Mutations in a nanobody designed against archaeal Rpo11

The site posed a problem of mixed chemistry: its largely helical surface placed leucine, valine and isoleucine side chains among charged, mostly acidic ones, so a binder had to cover hydrophobic patches while accommodating nearby carboxylates. The target was the archaeal DNA-directed RNA polymerase subunit Rpo11. Nothing was measured in the laboratory; all structures and outcomes were computed.

Target sequence: MEVTYLKDEKNEATIEMDNQTVAEVMRVELLKDGDVKFVAWKKEHPDKKPMLQIRTEGKTVRKALQDAANSLGKELDTIEKNYDKEAKNFK

Starting nanobody: QVQLVESGGGLVQAGGSLRLSCAASGSTSGIFKMGWYRQAPGKQRDFLAVINILGVTKYADSVKGRFTISRDNAKNTAYLQMNSLKVEDTAVYYCAAGRLYSGYWDYWGQGTQVTVSS

Co-folded model of the target and the binder:
Amino acid sequence: MEVTYLKDEKNEATIEMDNQTVAEVMRVELLKDGDVKFVAWKKEHPDKKPMLQIRTEGKTVRKALQDAANSLGKELDTIEKNYDKEAKNFK
Amino acid sequence: QVQLVESGGGLVQAGGSLRLSCAASGSTSGIFKMGWYRQAPGKQRDFLAVINILGVTKYADSVKGRFTISRDNAKNTAYLQMNSLKVEDTAVYYCAAGRLYSGYWDYWGQGTQVTVSS
């Protein structure tokens, strides 16, 4: 995952997200991690990309981001099984 | 509701390349993943590739190294770059899109024909 850091400290960061959907997906996933103590996003203006603010304890923000991205990527591991089950619905 | 429209299919000689596009329109804000499948006549629809909103990808073994999926989140569009095409790649290619944690694909395109001649 490539991101632009506006603030980049070991346990606190602010990063620019592509759009609100990406920011919300990351916020929800990060909240599942007990080492993530704060996560929120906002847009300063309707025309600007959202900014995600993250604070951690017990792991770095970079590790927390990687863990969230890995977790979201794991949903893809079962794609062949799940979608093969659904494939019979196509004619 | 979301509509998916594939484009870029056609006739190509073996060894050639094609780039497919899948444009999503409508209520696209919930789309987490986009993927490509193909179906040859009389065959089951086969998984090819998937990409999530973060850019993480997975590929079927049969197309690794030859096909590349990508997406443009701002345009809600996925692409399938197909290189080193073989006659056995001849099929109708379908785009699909799904929401986060959906156990299935929520939306399917109508398909685009790809024909690879020897």

Numbering ran sequentially along each chain, without an antibody scheme. Each variant was made from, and compared with, the current lead, initially the starting nanobody.

1. F32→Y in CDR1 was combined with Y104→N in CDR3. F32 had rested against target V25, L72 and E75, and Y104 against target E86. The variant was predicted to be affinity-neutral and was not kept. Y32 retained V25 and L72 and hydrogen-bonded to the L72 backbone, while N104 only grazed E86. The changes may have been minor or offsetting.

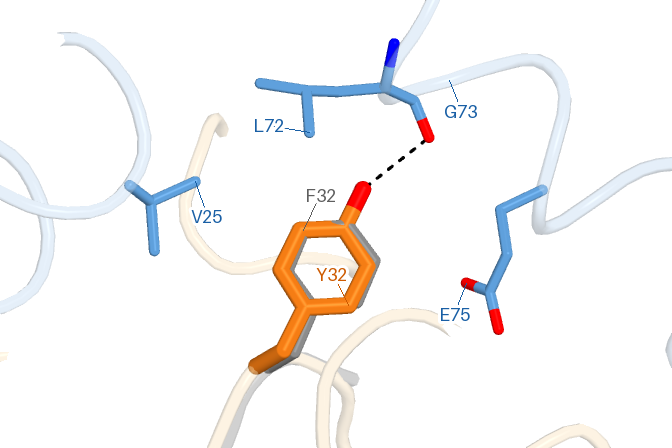
F32→Y beside target V25, L72, G73 and E75, with the old side chain gray, the new one orange and target residues blue. Throughout, dashed lines are the polar contacts of just the one model drawn; the discussion ignores those that don't recur across predictions.

2. V56→A (CDR2) was paired with Y101→R (CDR3). V56 had contacted target G73 and L76; Y101 had hydrogen-bonded to target E29 and K32 and, through its backbone, E75. Estimated affinity was higher, and this variant became the current lead. R101 kept the backbone bond and formed a salt bridge with E29, although near the like-charged K32. A56 made little contact. Charge pairing plausibly helped, but neither mutation was tested alone.

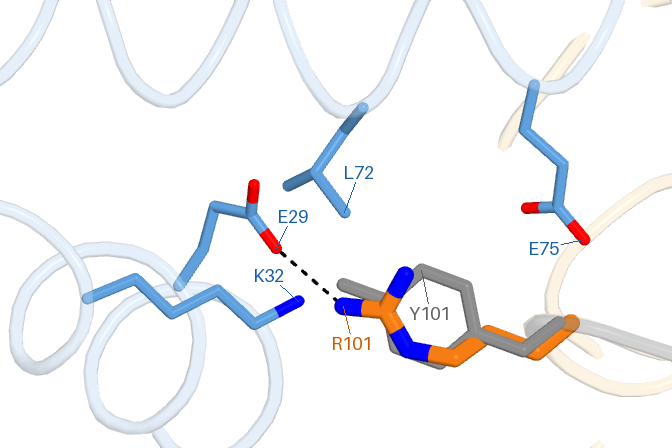
Y101→R with target E29, K32, L72 and E75.

3. L100→Q and S102→D altered CDR3, where L100 had packed against target V25 and L72 and S102 had brushed target E75. The predicted effect was a reduction in binding. Q100 found no stable partner, D102 grazed target T78, and backbone hydrogen bonds from binder S29 and G103 disappeared. Lost packing or added negative charge near an acidic helix could have been responsible.

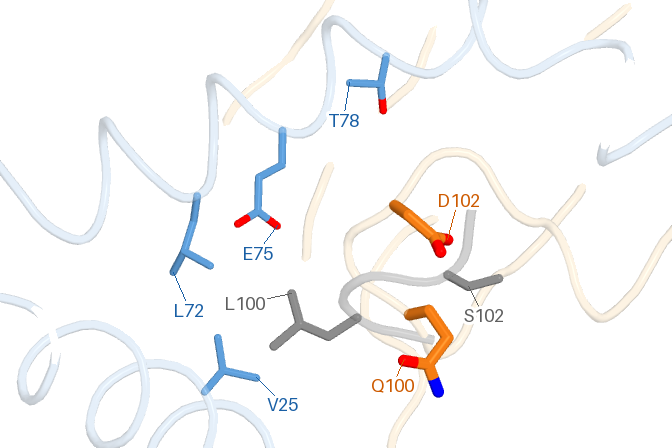
L100→Q and S102→D with target V25, L72, E75 and T78.

4. S29→Y (CDR1) accompanied N52→M (CDR2). The S29 backbone had hydrogen-bonded to target T21, and N52 had lain against target L76. The binder was predicted to hold the target more loosely than the current lead did. It could not be placed with confidence, so contacts offered no explanation.

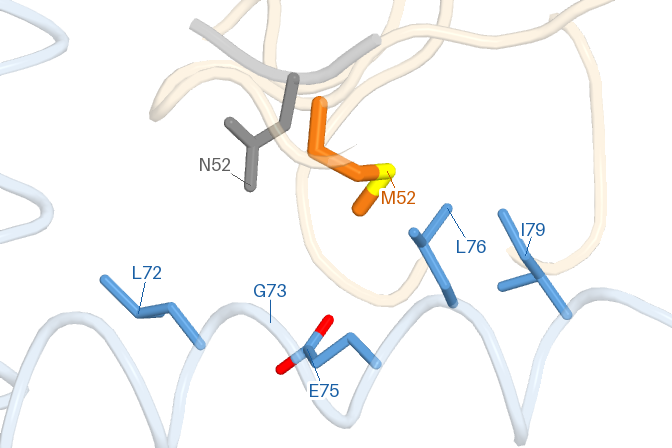
N52→M with target L72, G73, E75, L76 and I79.

5. F32→Y, again at the patch formed by target V25, L72 and E75, was combined with G103→P in CDR3, where the glycine backbone had bonded to target N82. The pair was computed to be affinity-neutral and was set aside. Y32 contacted V25 and bonded to the L72 backbone, and P103 preserved the N82 bond. The loop apparently tolerated proline's rigidity.

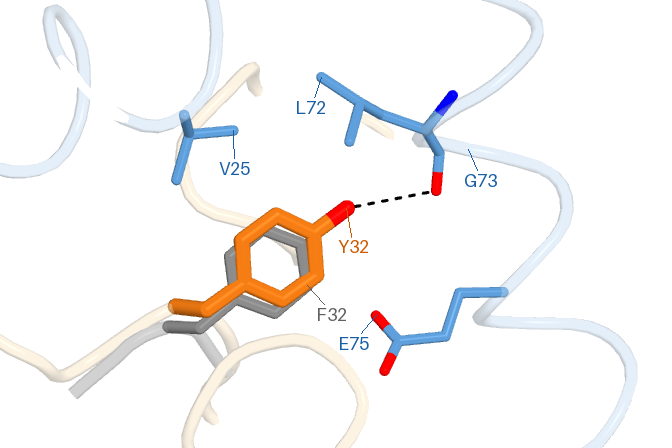
F32→Y with target V25, L72, G73 and E75.

6. I53→Y (CDR2) was made with S102→D. I53 had covered target T21 and V22, whereas S102 had scarcely reached target E75. Estimated affinity fell below that of the current lead, and no reliable binding pose emerged. Crowding by the ring and repulsion of the aspartate were both possible causes.

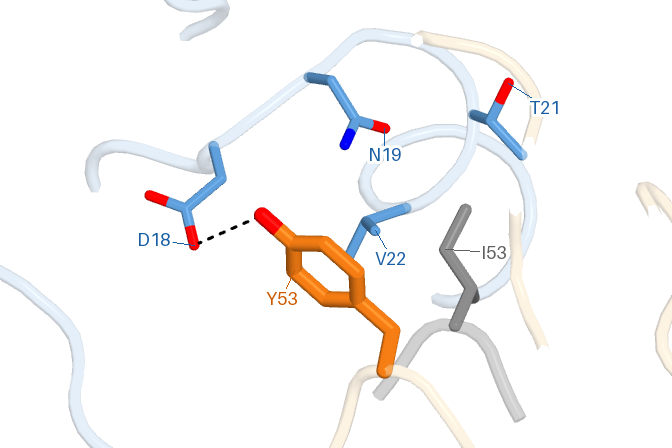
I53→Y with target D18, N19, T21 and V22.

7. K33→G (CDR1) was paired with G103→T. K33 had formed a salt bridge with target E75 and packed on I79; the G103 backbone had bonded to target N82. Predicted binding was reduced. T103 kept its bond, but G33 merely grazed target L76. Stripping away the lysine side chain was the likelier cause, though it was not isolated.

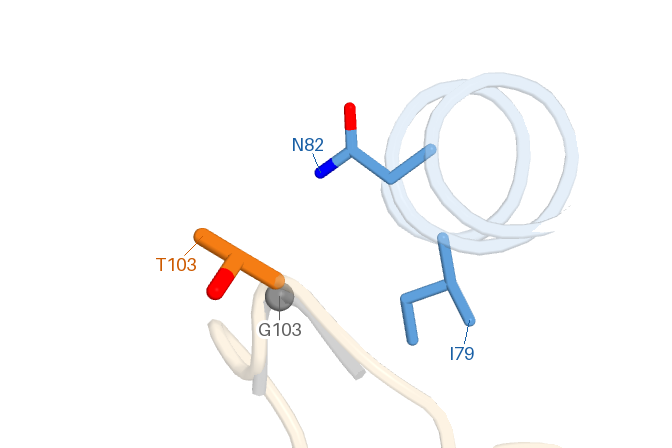
G103→T with target I79 and N82.

8. L100→Q was combined with R101→K. L100 had contacted target V25 and L72, while R101 had paired with target E29 and made a backbone bond to E75. The modelled binder held on about as tightly as the current lead, which was retained. Q100 made only glancing contacts, and K101 lost both interactions while remaining near target K32. The contacts did not explain this tolerance, which suggested that neither the leucine nor the salt bridge was essential.

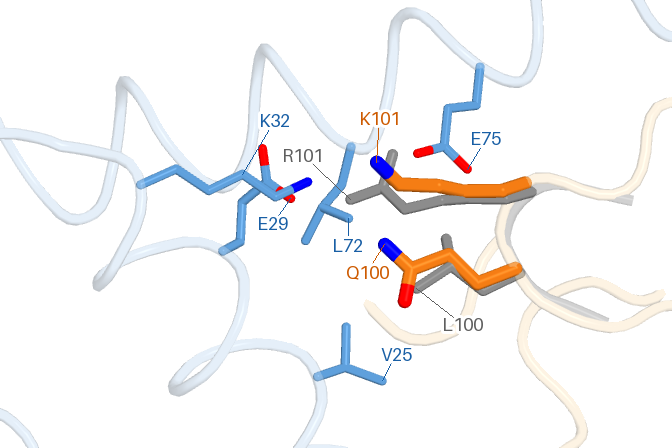
L100→Q and R101→K with target V25, E29, K32, L72 and E75.

9. L54→I changed a CDR2 residue seated against target M26, A69 and L72. The mutation was predicted to be affinity-neutral and was not adopted. I54 kept those partners and added target M1, while binder L100 lost target V25. This hydrophobic patch seemed to accept either isomer.

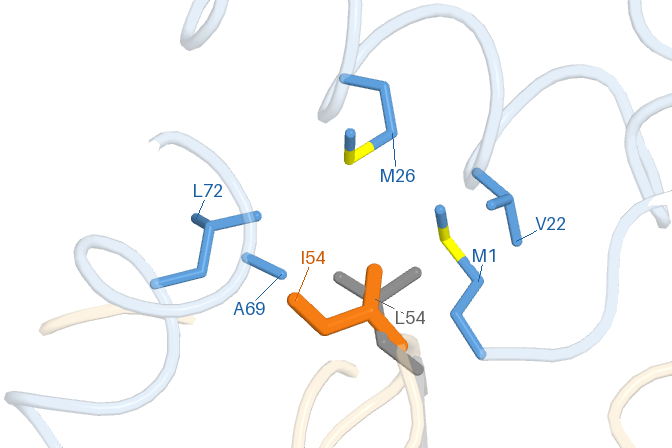
L54→I with target M1, V22, M26, A69 and L72.

10. K33→Y replaced the lysine that had paired with target E75 and leaned on I79. Affinity was estimated to be higher, and the variant became the current lead. Y33 packed against target L76, I79 and Y83. Binder Y37 and V50 gained contacts with target A87 and I79, respectively, and the binder's R99 backbone bonded to Y83, although the S29 and G103 backbone bonds were lost. Covering this hydrophobic stretch with a ring was apparently worth more than an exposed salt bridge.

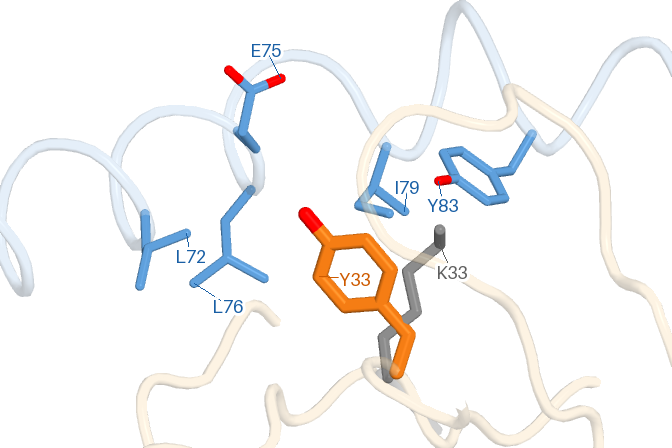
K33→Y with target L72, E75, L76, I79 and Y83.

11. V50→L lengthened a CDR2 side chain that had packed against target L76 and I79. The computed effect was a large reduction in binding. L50 retained only L76. Binder F47 also lost I79, and binder Y33 and R99 lost target Y83; new polar contacts with target E75 and D77 did not compensate. The longer side chain probably disturbed a close fit against the helix.

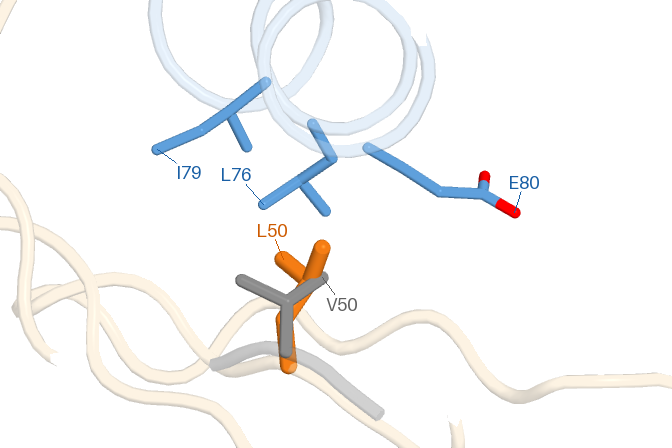
V50→L with target L76, I79 and E80.

12. L100→H was combined with S102→D. In the current lead, L100 had contacted target L72 and E75, and the S102 backbone had bonded to target Y83. The binder was predicted to hold on more loosely. H100 instead contacted target I79 and hydrogen-bonded to E86, D102 grazed target K85, and binder Y33 and R99 lost Y83. A rearranged CDR3 may have cost the contacts around that tyrosine.

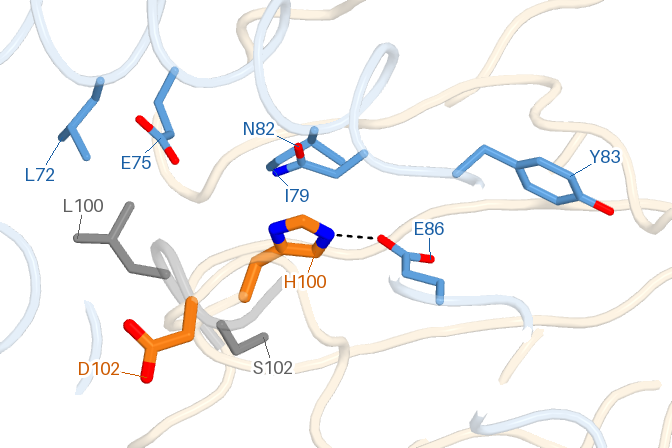
L100→H and S102→D with target L72, E75, I79, N82, Y83 and E86.

13. I31→Q (CDR1) accompanied V50→Y. I31 had only brushed target T21, while V50 had contacted target L76 and I79. The variant was predicted to be affinity-reducing. The binder shifted: Q31 packed on target T21 and V25, but Y50 lost I79, and binder F32 and Y33 lost hydrophobic contacts. This was consistent with limited room at position 50, although the second mutation clouded attribution.

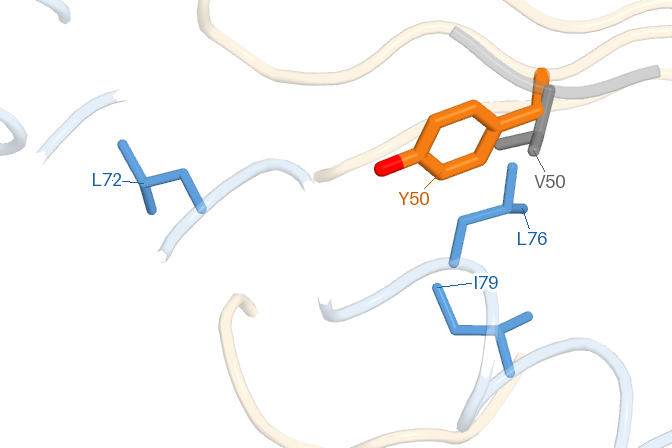
V50→Y with target L72, L76 and I79.

14. N52→V replaced a CDR2 asparagine that by then only lightly touched target L72, G73 and L76. Estimated affinity was far lower than that of the current lead, and no trustworthy pose was obtained. The sparse original contacts did not explain this. Since the methionine-containing variant had also lost its pose, asparagine may have supported the loop's shape.

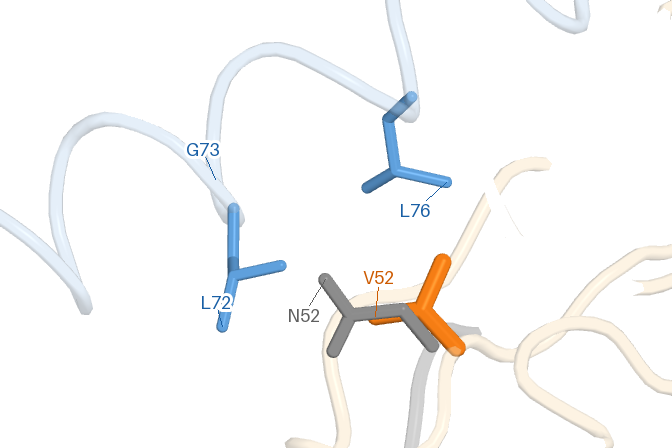
N52→V with target L72, G73 and L76.

15. V50→L was paired with L54→F. V50 had contacted target L76 and I79, and L54 had sat against target M1, M26, A69 and L72. Predicted binding was greatly reduced, with no confident placement of the binder. Because V50→L alone had caused a large predicted loss, the phenylalanine's contribution remained unknown.

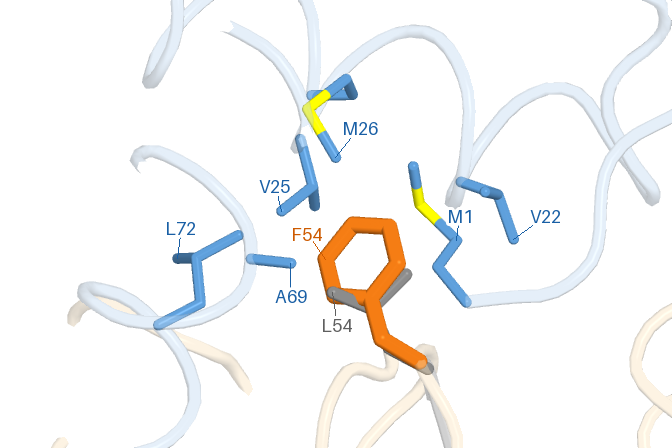
L54→F with target M1, V22, V25, M26, A69 and L72.

16. A56→Q was combined with Y104→V. A56 had scarcely touched target L76, and Y104 had rested on target E86. The binder was predicted to hold on more tightly, and the variant became the current lead. Q56 hydrogen-bonded to the backbone of target A69 and G73, V104 grazed target Y83, and binder S29 regained its bond to target T21. An amide reaching backbone groups, which neither valine nor alanine could bond to, was a plausible but unseparated source of the gain.

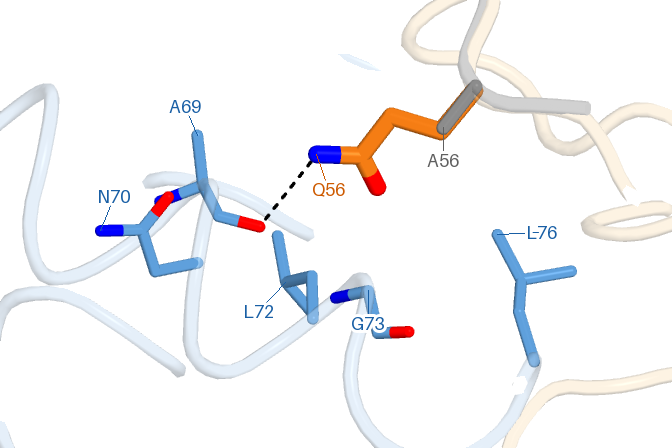
A56→Q with target A69, N70, L72, G73 and L76.

Variant 16 was the best design overall, carrying K33→Y, V56→Q, Y101→R and Y104→V relative to the start. Its predicted binding was far better than the starting nanobody's, with moderate confidence in the modelled interface.

Final nanobody: QVQLVESGGGLVQAGGSLRLSCAASGSTSGIFYMGWYRQAPGKQRDFLAVINILGQTKYADSVKGRFTISRDNAKNTAYLQMNSLKVEDTAVYYCAAGRLRSGVWDYWGQGTQVTVSS

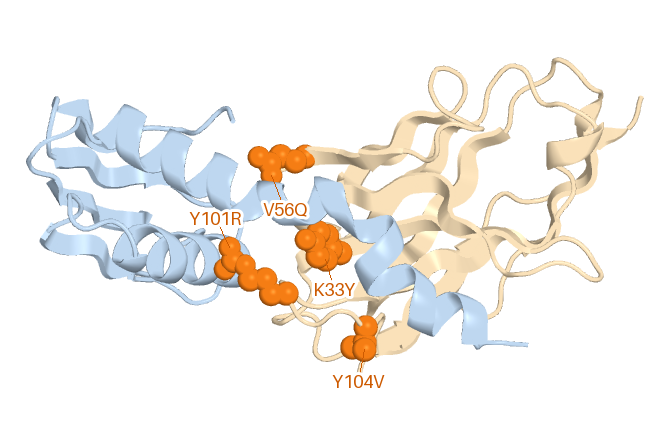
The final complex, with the target pale blue, the binder pale orange and side chains differing from the start as orange spheres.

Overall, the predictions favored close hydrophobic coverage of target L72, L76, I79 and Y83, bordered by polar contacts. On the binder, this meant tyrosine at 33, compact valine at 50, asparagine at 52, phenylalanine or tyrosine at 32, and leucine or isoleucine at 54. I53 covered target T21, V22 and V25, framework F47, Y37 and W108 extended the interface from target I79 to F90, and the CDR3 backbone bonded to target Y83. Glutamine at 56 and arginine at 101 were favored only alongside other mutations, while position 104 did not appear to need a ring. The predictions argued against enlarging position 50 or making position 52 hydrophobic. Less certainly, they disfavored glycine at 33, tyrosine at 29 or 53, and aspartate at 102, which was never tested alone but lowered predicted binding in every pairing tried.